Side-chain swaps in a nanobody directed at a UPF0102 protein

The target was the bacterial UPF0102 protein E2O60_00695: MAVNWNQSKGLHYENLAKKYLVQHGLALLKQNYHCRFGEIDLIMLQQEVLCFIEVKYRNSMKFGGAGSAIPVKKQKKIVKTAMFYIAENDRFKQHPVRFDALLIQQQTDRQTTGINWIQSAFYSE

The starting nanobody, numbered sequentially along its chain, was: QVQLVQSGGGLVQAGGSLRLSCAASVRISSLHLVGWYRQAPGKQRELVADIDSDDDTSYADSGKGRFTISRDNAKNTVYLQMNRLKPEDTAVYYCHAFPMRRRFQAAWGQGTQVTVSS

Backbone model:
Amino acid sequence: MAVNWNQSKGLHYENLAKKYLVQHGLALLKQNYHCRFGEIDLIMLQQEVLCFIEVKYRNSMKFGGAGSAIPVKKQKKIVKTAMFYIAENDRFKQHPVRFDALLIQQQTDRQTTGINWIQSAFYSE
Amino acid sequence: QVQLVQSGGGLVQAGGSLRLSCAASVRISSLHLVGWYRQAPGKQRELVADIDSDDDTSYADSGKGRFTISRDNAKNTVYLQMNRLKPEDTAVYYCHAFPMRRRFQAAWGQGTQVTVSS
């Protein structure tokens, strides 16, 4: 049995993140991009900026502290995967890049969903 | 704008060695990730090796154990040492840099031909 409940839940939140970002003017280029070095949840274009977006789901009321950060090891994998995507797609050769996080939090005793879009979450200053 | 100038390459017999060089117009310590890619005729471009700002390296399976990526900060140069070359290593090799940050971030070298005769 290959399907697990966490994978289905993750796809739901990735689709929610996609809809949120499209509503904010971003165009989807690729969802769930994979290569042998890693994966990227969403690849989108904001005007001419190529955005690589990690979607994080938390069942916590807070998006602060150490638990909300993307681990450095994962950051390196995302950057390497992005580098590979750009190498496959010459049209983006000269586009500036940005690495974002989109944090999705569901409140414990409500069905309210909070979204916090953190632009330039890593790789930049 | 980061500029990458490649040198090295050429024709070599199977089992031989070559060292490719990629000289940067900026300090290479300010480059987040530098990689070597190759593209054989009729094939897609593939990553060969990469090195990050912490000197962490990774290699594609096709060159693991035979290829070594390194950098020399004093010379602003990244190297790909290729040993025990095989005819299937024949390709155009490109270096690619991902700078720490800025518009016009990614840069490609001009490419250098490596030909391995049997």
């Amino acid at each position: 049995m290959a399907v697990n409940w966490n994978q289905s839940k993750g796809l739901h939140y990735e689709n929610l993140a996609k809809k949120y970002l499209v509503q904010h003017g971003l165009a989807l280029l690729k969802q769930n991009y994979h290569c042998r070095f890693g994966e990227i949840d969403l690849i989108m274009l904001q005007q001419e900026v190529l955005c690589f977006i990690e979607v994080k789901y938390r069942n916590s009321m807070k998006f602060g502290g150490a638990g909300s950060a993307i681990p450095v090891k994962k950051q390196k994998k995302i950057v390497k995967t992005a580098m590979f995507y750009i190498a496959e797609n010459d049209r983006f050769k000269q586009h500036p890049v940005r690495f974002d996080a989109l944090l999705i939090q569901q409140q414990t005793d409500r069905q309210t969903t909070g979204i916090n879009w953190i632009q330039s979450a890593f790789y930049s200053e | 704008q980061v500029q990458l100038v490649q040198s090295g390459g050429g024709l070599v017999q199977a089992g031989g060695s070559l060292r490719l060089s990629c000289a940067a117009s900026v300090r290479i310590s300010s480059l987040h990730l530098v990689g070597w890619y190759r593209q054989a005729p009729g094939k897609q471009r593939e990553l060969v090796a990469d090195i990050d700002s912490d000197d962490d390296t990774s290699y594609a399976d096709s060159g693991k154990g035979r290829f070594t990526i390194s950098r020399d900060n004093a010379k602003n140069t990244v190297y790909l040492q290729m040993n025990r070359l095989k005819p299937e290593d024949t390709a155009v090799y490109y270096c690619h840099a991902f700078p720490m940050r800025r518009r016009f971030q990614a840069a490609w070298g001009q490419g250098t031909q490596v030909t391995v005769s049997s």

All structures and binding effects described here were predicted, and none was measured.

After tryptophan was put in place of Asp54 in the nanobody's CDR2, with tyrosine in place of His32 in CDR1, predicted affinity was lower. Neither this candidate nor its parent, the starting design, was placed reliably on the target, so contacts could not explain the loss.

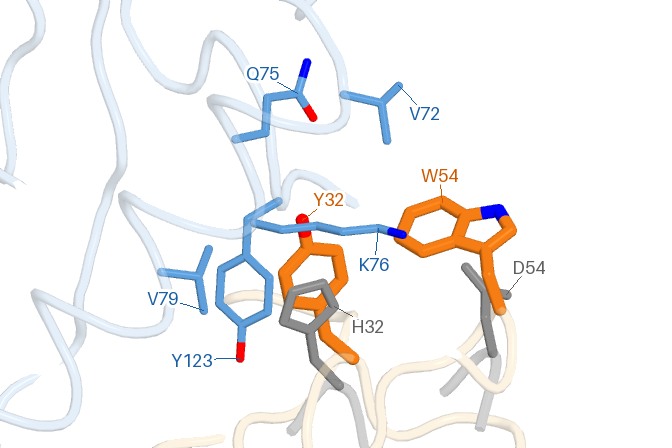
Tyr32 and Trp54 with target Lys76, Val79 and Tyr123; old side chains are gray, new ones orange and target residues blue. Here and below, any dashes link polar atoms that lie close in one sampled model; the text follows the consensus of the predictions, so the two can differ.

The effect of serine in place of Leu33 (CDR1) and valine in place of Phe104 (CDR3) was to reduce predicted binding. Both swaps removed hydrophobic bulk, but the binding mode remained unresolved.

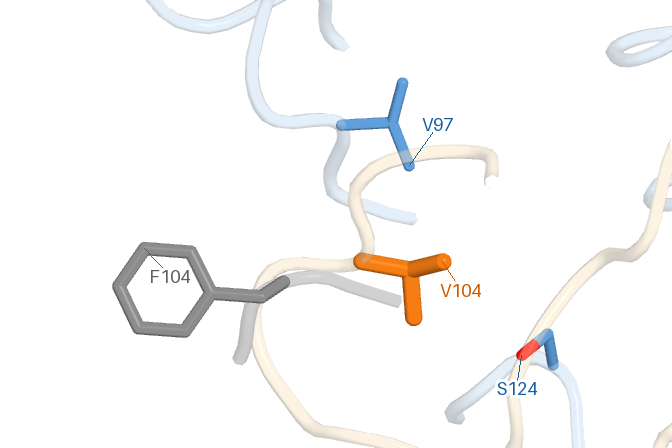
The Phe104-to-valine swap with target Val97 and Ser124, the old binder laid onto the new pose.

With valine in place of Leu33 and leucine in place of Gln105 (CDR3), the modelled complex seemed about as tightly bound as before. Its geometry was still uncertain, and the parent was kept.

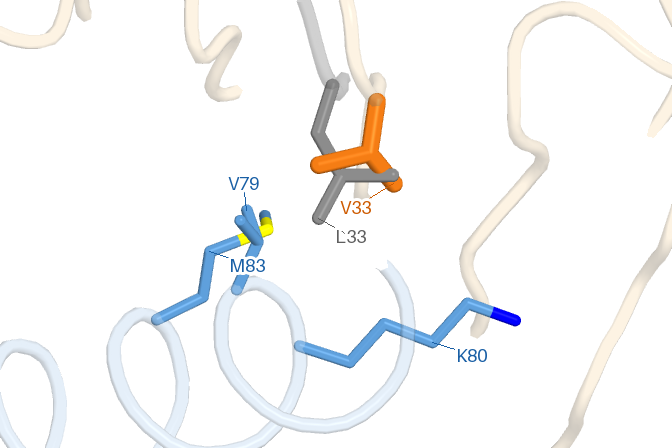
The Leu33-to-valine swap with target Val79, Lys80 and Met83.

Tyrosine in place of both Gly35 (CDR1) and Phe98 (CDR3) left predicted binding roughly where it was. The added ring and hydroxyl groups brought no dependable pose, and neither swap was retained.

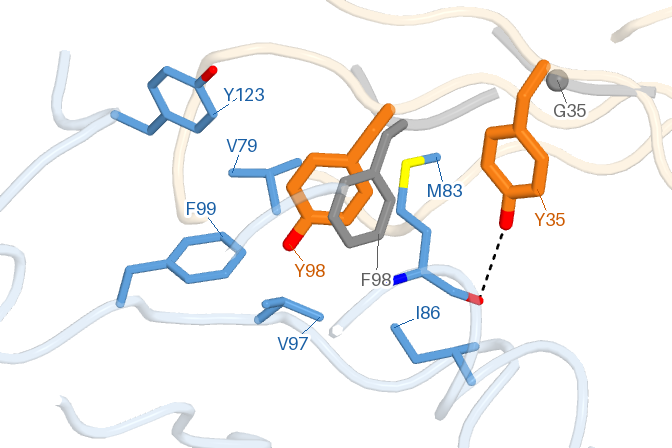
Tyr35 and Tyr98 with target Val79, Met83, Ile86 and Phe99.

For tyrosine in place of His32, glutamine in place of Arg101 and isoleucine in place of Phe104, computed affinity went down. CDR3 lost a positive charge and an aromatic ring, but no trustworthy interface showed whether either mattered.

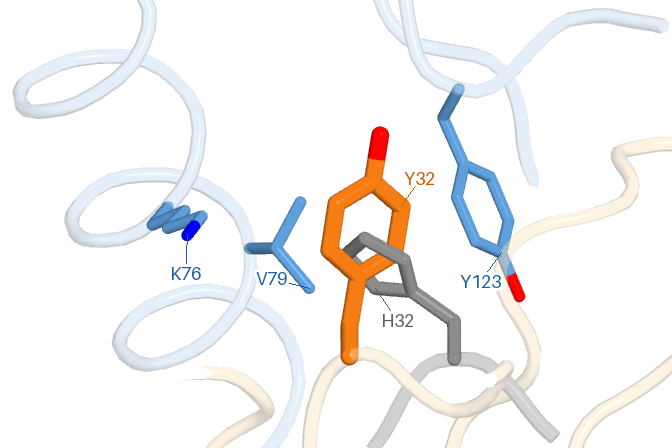
The His32-to-tyrosine swap with target Lys76, Val79 and Tyr123.

Modelling estimated that proline in place of Phe98, glycine in place of Arg101 and threonine in place of Arg103 diminished binding. Proline restricts a backbone and glycine loosens it, so CDR3 may have changed shape, although the pose was too uncertain to tell.

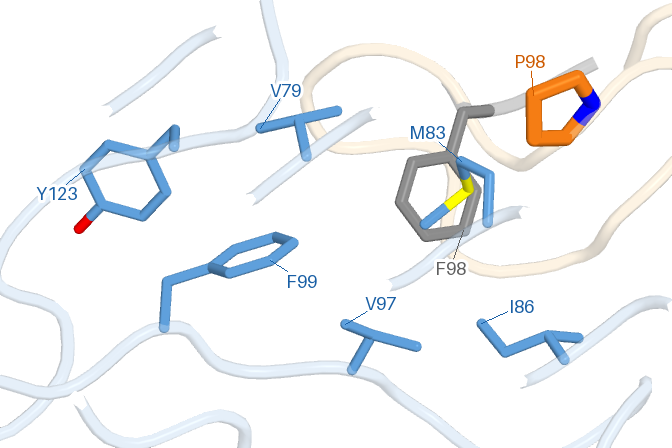
The Phe98-to-proline swap with target Val79, Met83, Val97 and Phe99.

After alanine went in place of Asp52 (CDR2), phenylalanine in place of Arg101 and aspartate in place of Ala106 (CDR3), predicted affinity fell. Charges changed in both loops, again without a credible pose.

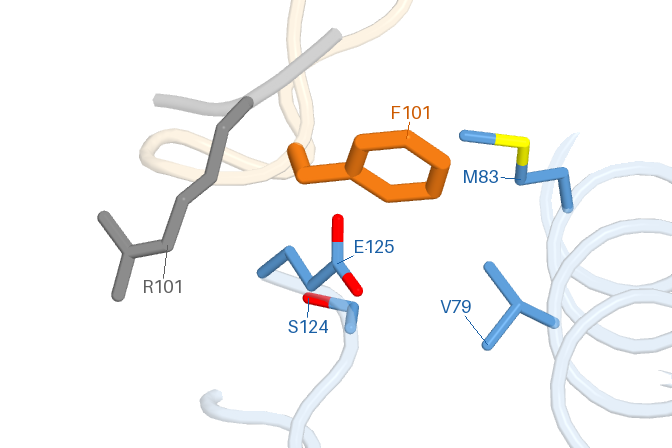
The Arg101-to-phenylalanine swap with target Ser124 and Glu125, the old binder laid onto the new pose.

Within CDR3, aspartate in place of Pro99, tryptophan in place of Phe104 and threonine in place of Ala106 reduced predicted engagement of the target. No reliable contacts were available to account for this.

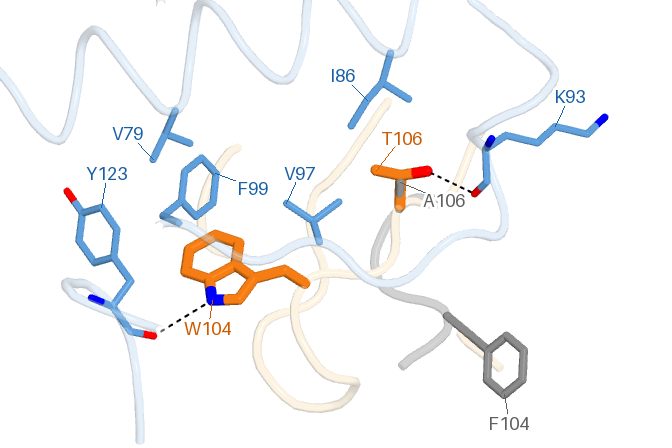
Trp104 and Thr106 with target Ile86, Val97 and Phe99, the old binder laid onto the new pose.

With asparagine in place of Asp56 (CDR2) and glycine in place of Ala106, the modelled complex seemed more loosely bound. These swaps removed a negative charge and a methyl group. The pose stayed undefined, and the starting design remained the parent.

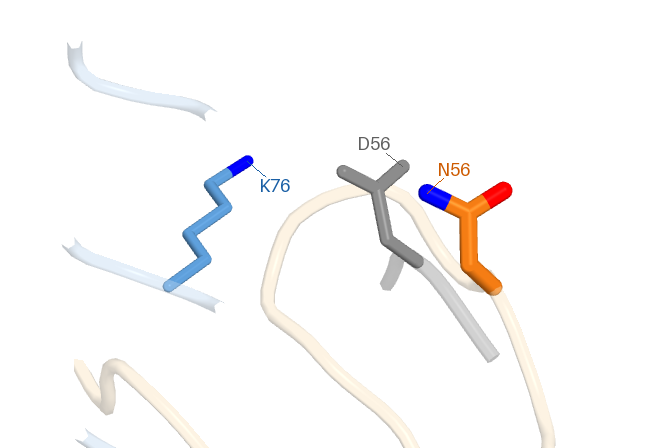
The Asp56-to-asparagine swap with target Lys76.

Glutamate in place of Asp56, serine in place of Phe104 and arginine in place of Gln105 shifted predicted binding favorably, and this candidate became the parent. It also had a defined pose. The backbone of Ser104 hydrogen-bonded to that of Val97, in a target strand, while Arg105 bonded to the backbone of target Gln94 and rested against Pro96. Glu56 only grazed target Lys76. CDR3 appeared to have settled along the strand, although the gain could not be assigned to any one swap.

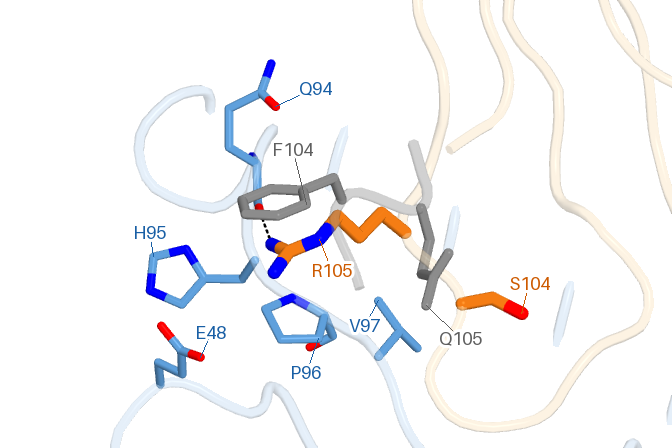
Ser104 and Arg105 with target Gln94, His95, Pro96 and Val97.

For aspartate in place of Ser58 (CDR2) and leucine in place of Arg103 (CDR3), computed affinity rose sharply, and both swaps were carried forward. Ser58 had hydrogen-bonded to target Lys80, whereas Asp58 formed salt bridges with Lys80 and Arg36 of the target. Arg103 had scarcely reached target Val97, whereas Leu103 packed against target Val49 and Pro96. The binder's Met100 also gained contacts with target Val79, Phe99 and Phe122. Each swap plausibly suited its surroundings, one placing an acid among basic residues and the other replacing a charge beside a nonpolar patch.

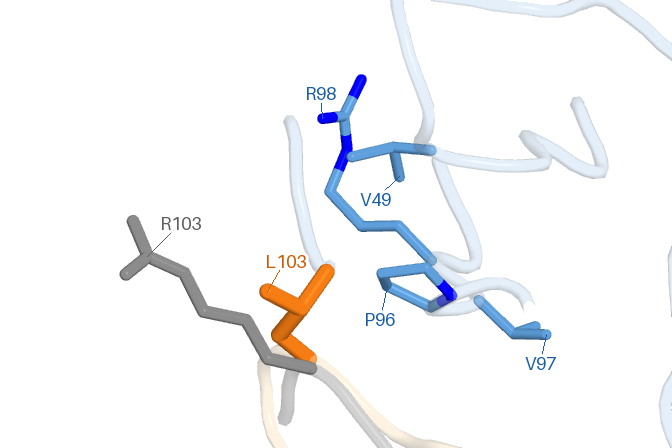
The Arg103-to-leucine swap with target Val49, Pro96, Val97 and Arg98.

Modelling estimated that valine in place of Phe98 and tyrosine in place of Ser104 greatly diminished binding. In the parent, Phe98 lay against target Val79, Val97 and Phe99, and Ser104 held the backbone bond to Val97. The candidate had no reliable pose at all. Lost packing at 98, added bulk at 104, or both could have been responsible.

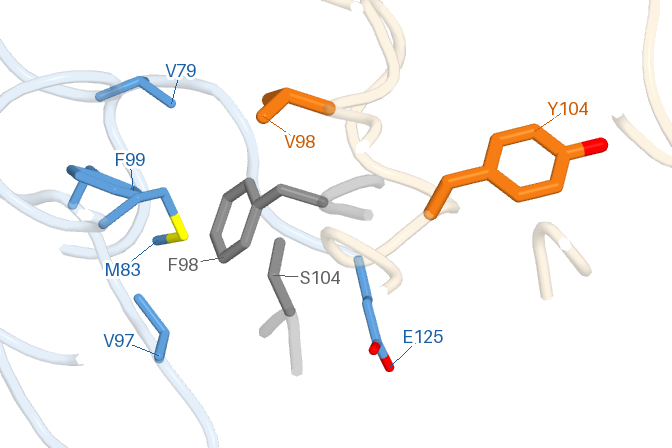
Val98 and Tyr104 with target Val79, Met83, Val97 and Phe99.

After tyrosine was put in place of Asp50 and phenylalanine in place of Tyr59, both in CDR2, predicted affinity was much lower. Asp50 had formed a salt bridge with target Lys80, whereas Tyr50 packed against Lys80, Met83 and Phe84 on that helix, and the pose shifted. Position 59 went from brushing target Arg36 to a backbone hydrogen bond with it, and the binder's Asp58 met target Phe37. However, Asp58 lost its bridge to Lys80, the binder's Asp52 lost its bridge to target Lys76, and Met100 left target Val79. The new packing apparently could not compensate for the disrupted charge pairs.

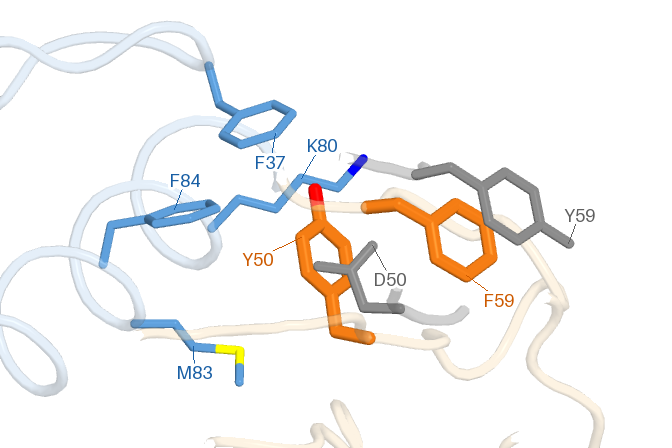
Tyr50 and Phe59 with target Phe37, Lys80, Met83 and Phe84.

The effect of leucine in place of Arg101 and isoleucine in place of Ser104 was a large reduction in predicted binding. Arg101 had only just reached target Tyr123, to which Leu101 made a backbone hydrogen bond. Ile104 kept the bond to target Val97 and added packing on Val97, Phe99 and Tyr123. Meanwhile, the binder's Met100 lost target Val79, and its Arg102 lost packing on target Ser120 and Tyr123. The new contacts may have come at the expense of the rest of the loop.

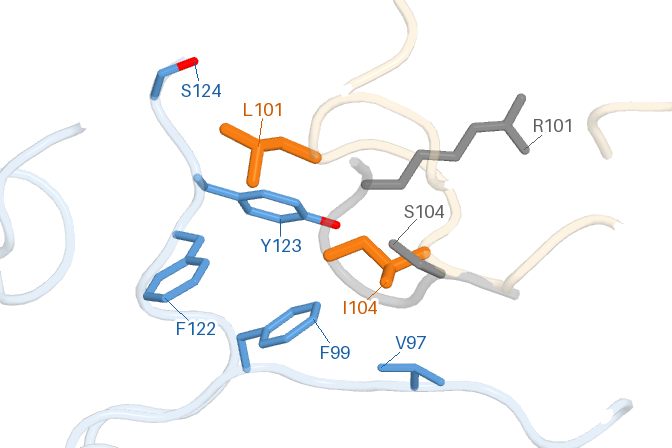
Leu101 and Ile104 with target Val97, Phe99 and Tyr123.

With tyrosine in place of His32 and isoleucine in place of Phe98, the modelled complex seemed more tightly bound, and the candidate became the parent. His32 had packed on target Val79, and Tyr32 reached Phe99 as well. Ile98 gave up the phenylalanine's contacts with target Val79, Val97 and Phe99 and lay against Met83 instead. The binder's Glu56 gained a salt bridge with target Lys76, although Met100 lost its packing on target Val79, Phe99 and Phe122. The tyrosine may have covered nonpolar surface vacated by CDR3. It had also appeared in two earlier candidates predicted to bind more weakly, so any benefit probably depended on the accompanying residues.

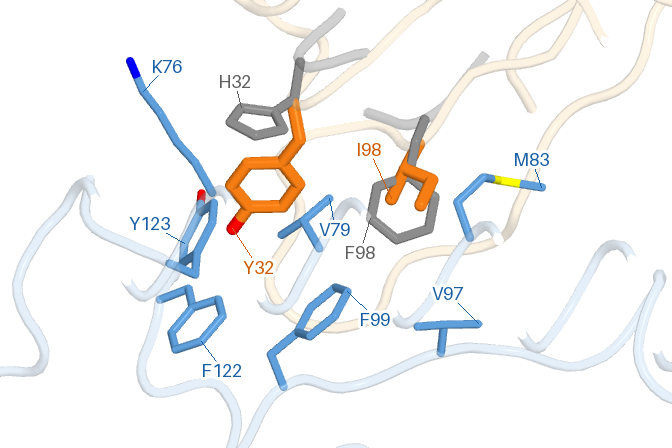
Tyr32 and Ile98 with target Val79, Met83, Val97 and Phe99.

Isoleucine in place of Thr57 (CDR2), alanine in place of Met100 and tryptophan in place of Ser104 shifted predicted binding very unfavorably. Position 57 had no persistent target contact before or after, and position 100 lost only a marginal one with target Tyr123. Trp104 kept the backbone bond and packed on target Val97 and Phe99. Yet the binder's Tyr32 lost target Phe99, Leu33 lost target Met83, and Glu56 lost its bridge to target Lys76. The large ring may have competed with Tyr32 for the same surface.

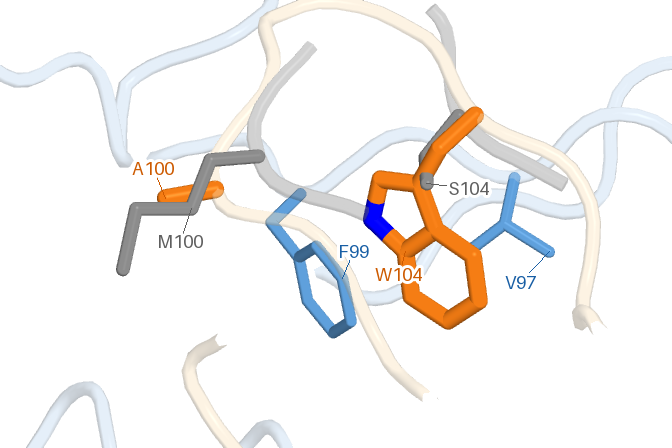
Ala100 and Trp104 with target Val97 and Phe99.

For phenylalanine in place of Ile98 and tryptophan in place of Ser104, computed affinity dropped steeply. Phe98 extended the contact with target Met83 to Val79 and Ile86, and Trp104 packed on target Val79, Val97 and Phe99 while retaining the backbone bond. Once more, Tyr32 lost target Phe99 and Glu56 lost its bridge to target Lys76. The recurrence pointed to crowding by the tryptophan, although that swap was never tested alone.

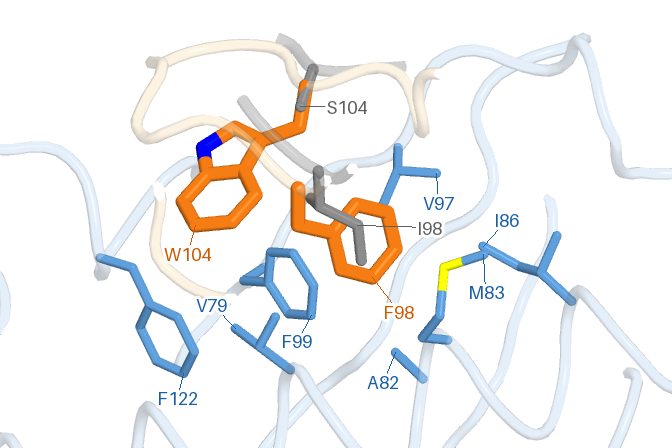
Phe98 and Trp104 with target Val79, Met83, Ile86, Val97 and Phe99.

The best design overall therefore carried Tyr32, Glu56, Asp58, Ile98, Leu103, Ser104 and Arg105. It was predicted to bind far better than the starting nanobody, with an interface modelled at moderate confidence.

Its sequence was: QVQLVQSGGGLVQAGGSLRLSCAASVRISSLYLVGWYRQAPGKQRELVADIDSDDETDYADSGKGRFTISRDNAKNTVYLQMNRLKPEDTAVYYCHAIPMRRLSRAAWGQGTQVTVSS

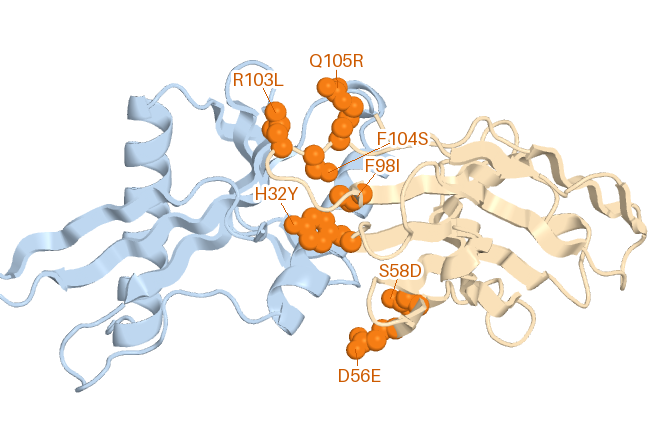
The final complex, with the target pale blue, the binder pale orange and side chains that differ from the start as orange spheres.

Taken together, the predictions favored an acidic CDR2 facing the target's helical lysines, with Asp52, Asp54 and Glu56 paired to Lys76, and Asp50 and Asp58 to Lys80. They also favored nonpolar or aromatic cover nearby. Binder Tyr32 lay on target Val79 and Phe99, while binder Leu33, His96, Ile98, Ala106 and Trp108 gathered around target Met83. The framework added Tyr37 against target Ala87, Leu47 against target Phe37, and a salt bridge from Arg45 to target Asp90, albeit close to the like charge of target Lys93.

Along the target's strand and adjoining loops, the predictions favored a hydrophobic residue at binder position 103 for Val49 and Pro96, a small serine at 104 bonded through its backbone to Val97, and arginines at 102 and 105 reaching Glu125 and the Gln94 backbone, respectively. They argued against removing CDR2 acids and against bulky hydrophobic or aromatic residues at 104, whose local packing repeatedly coincided with lost contacts elsewhere. Because every candidate combined swaps, these preferences remained inferences about individual positions.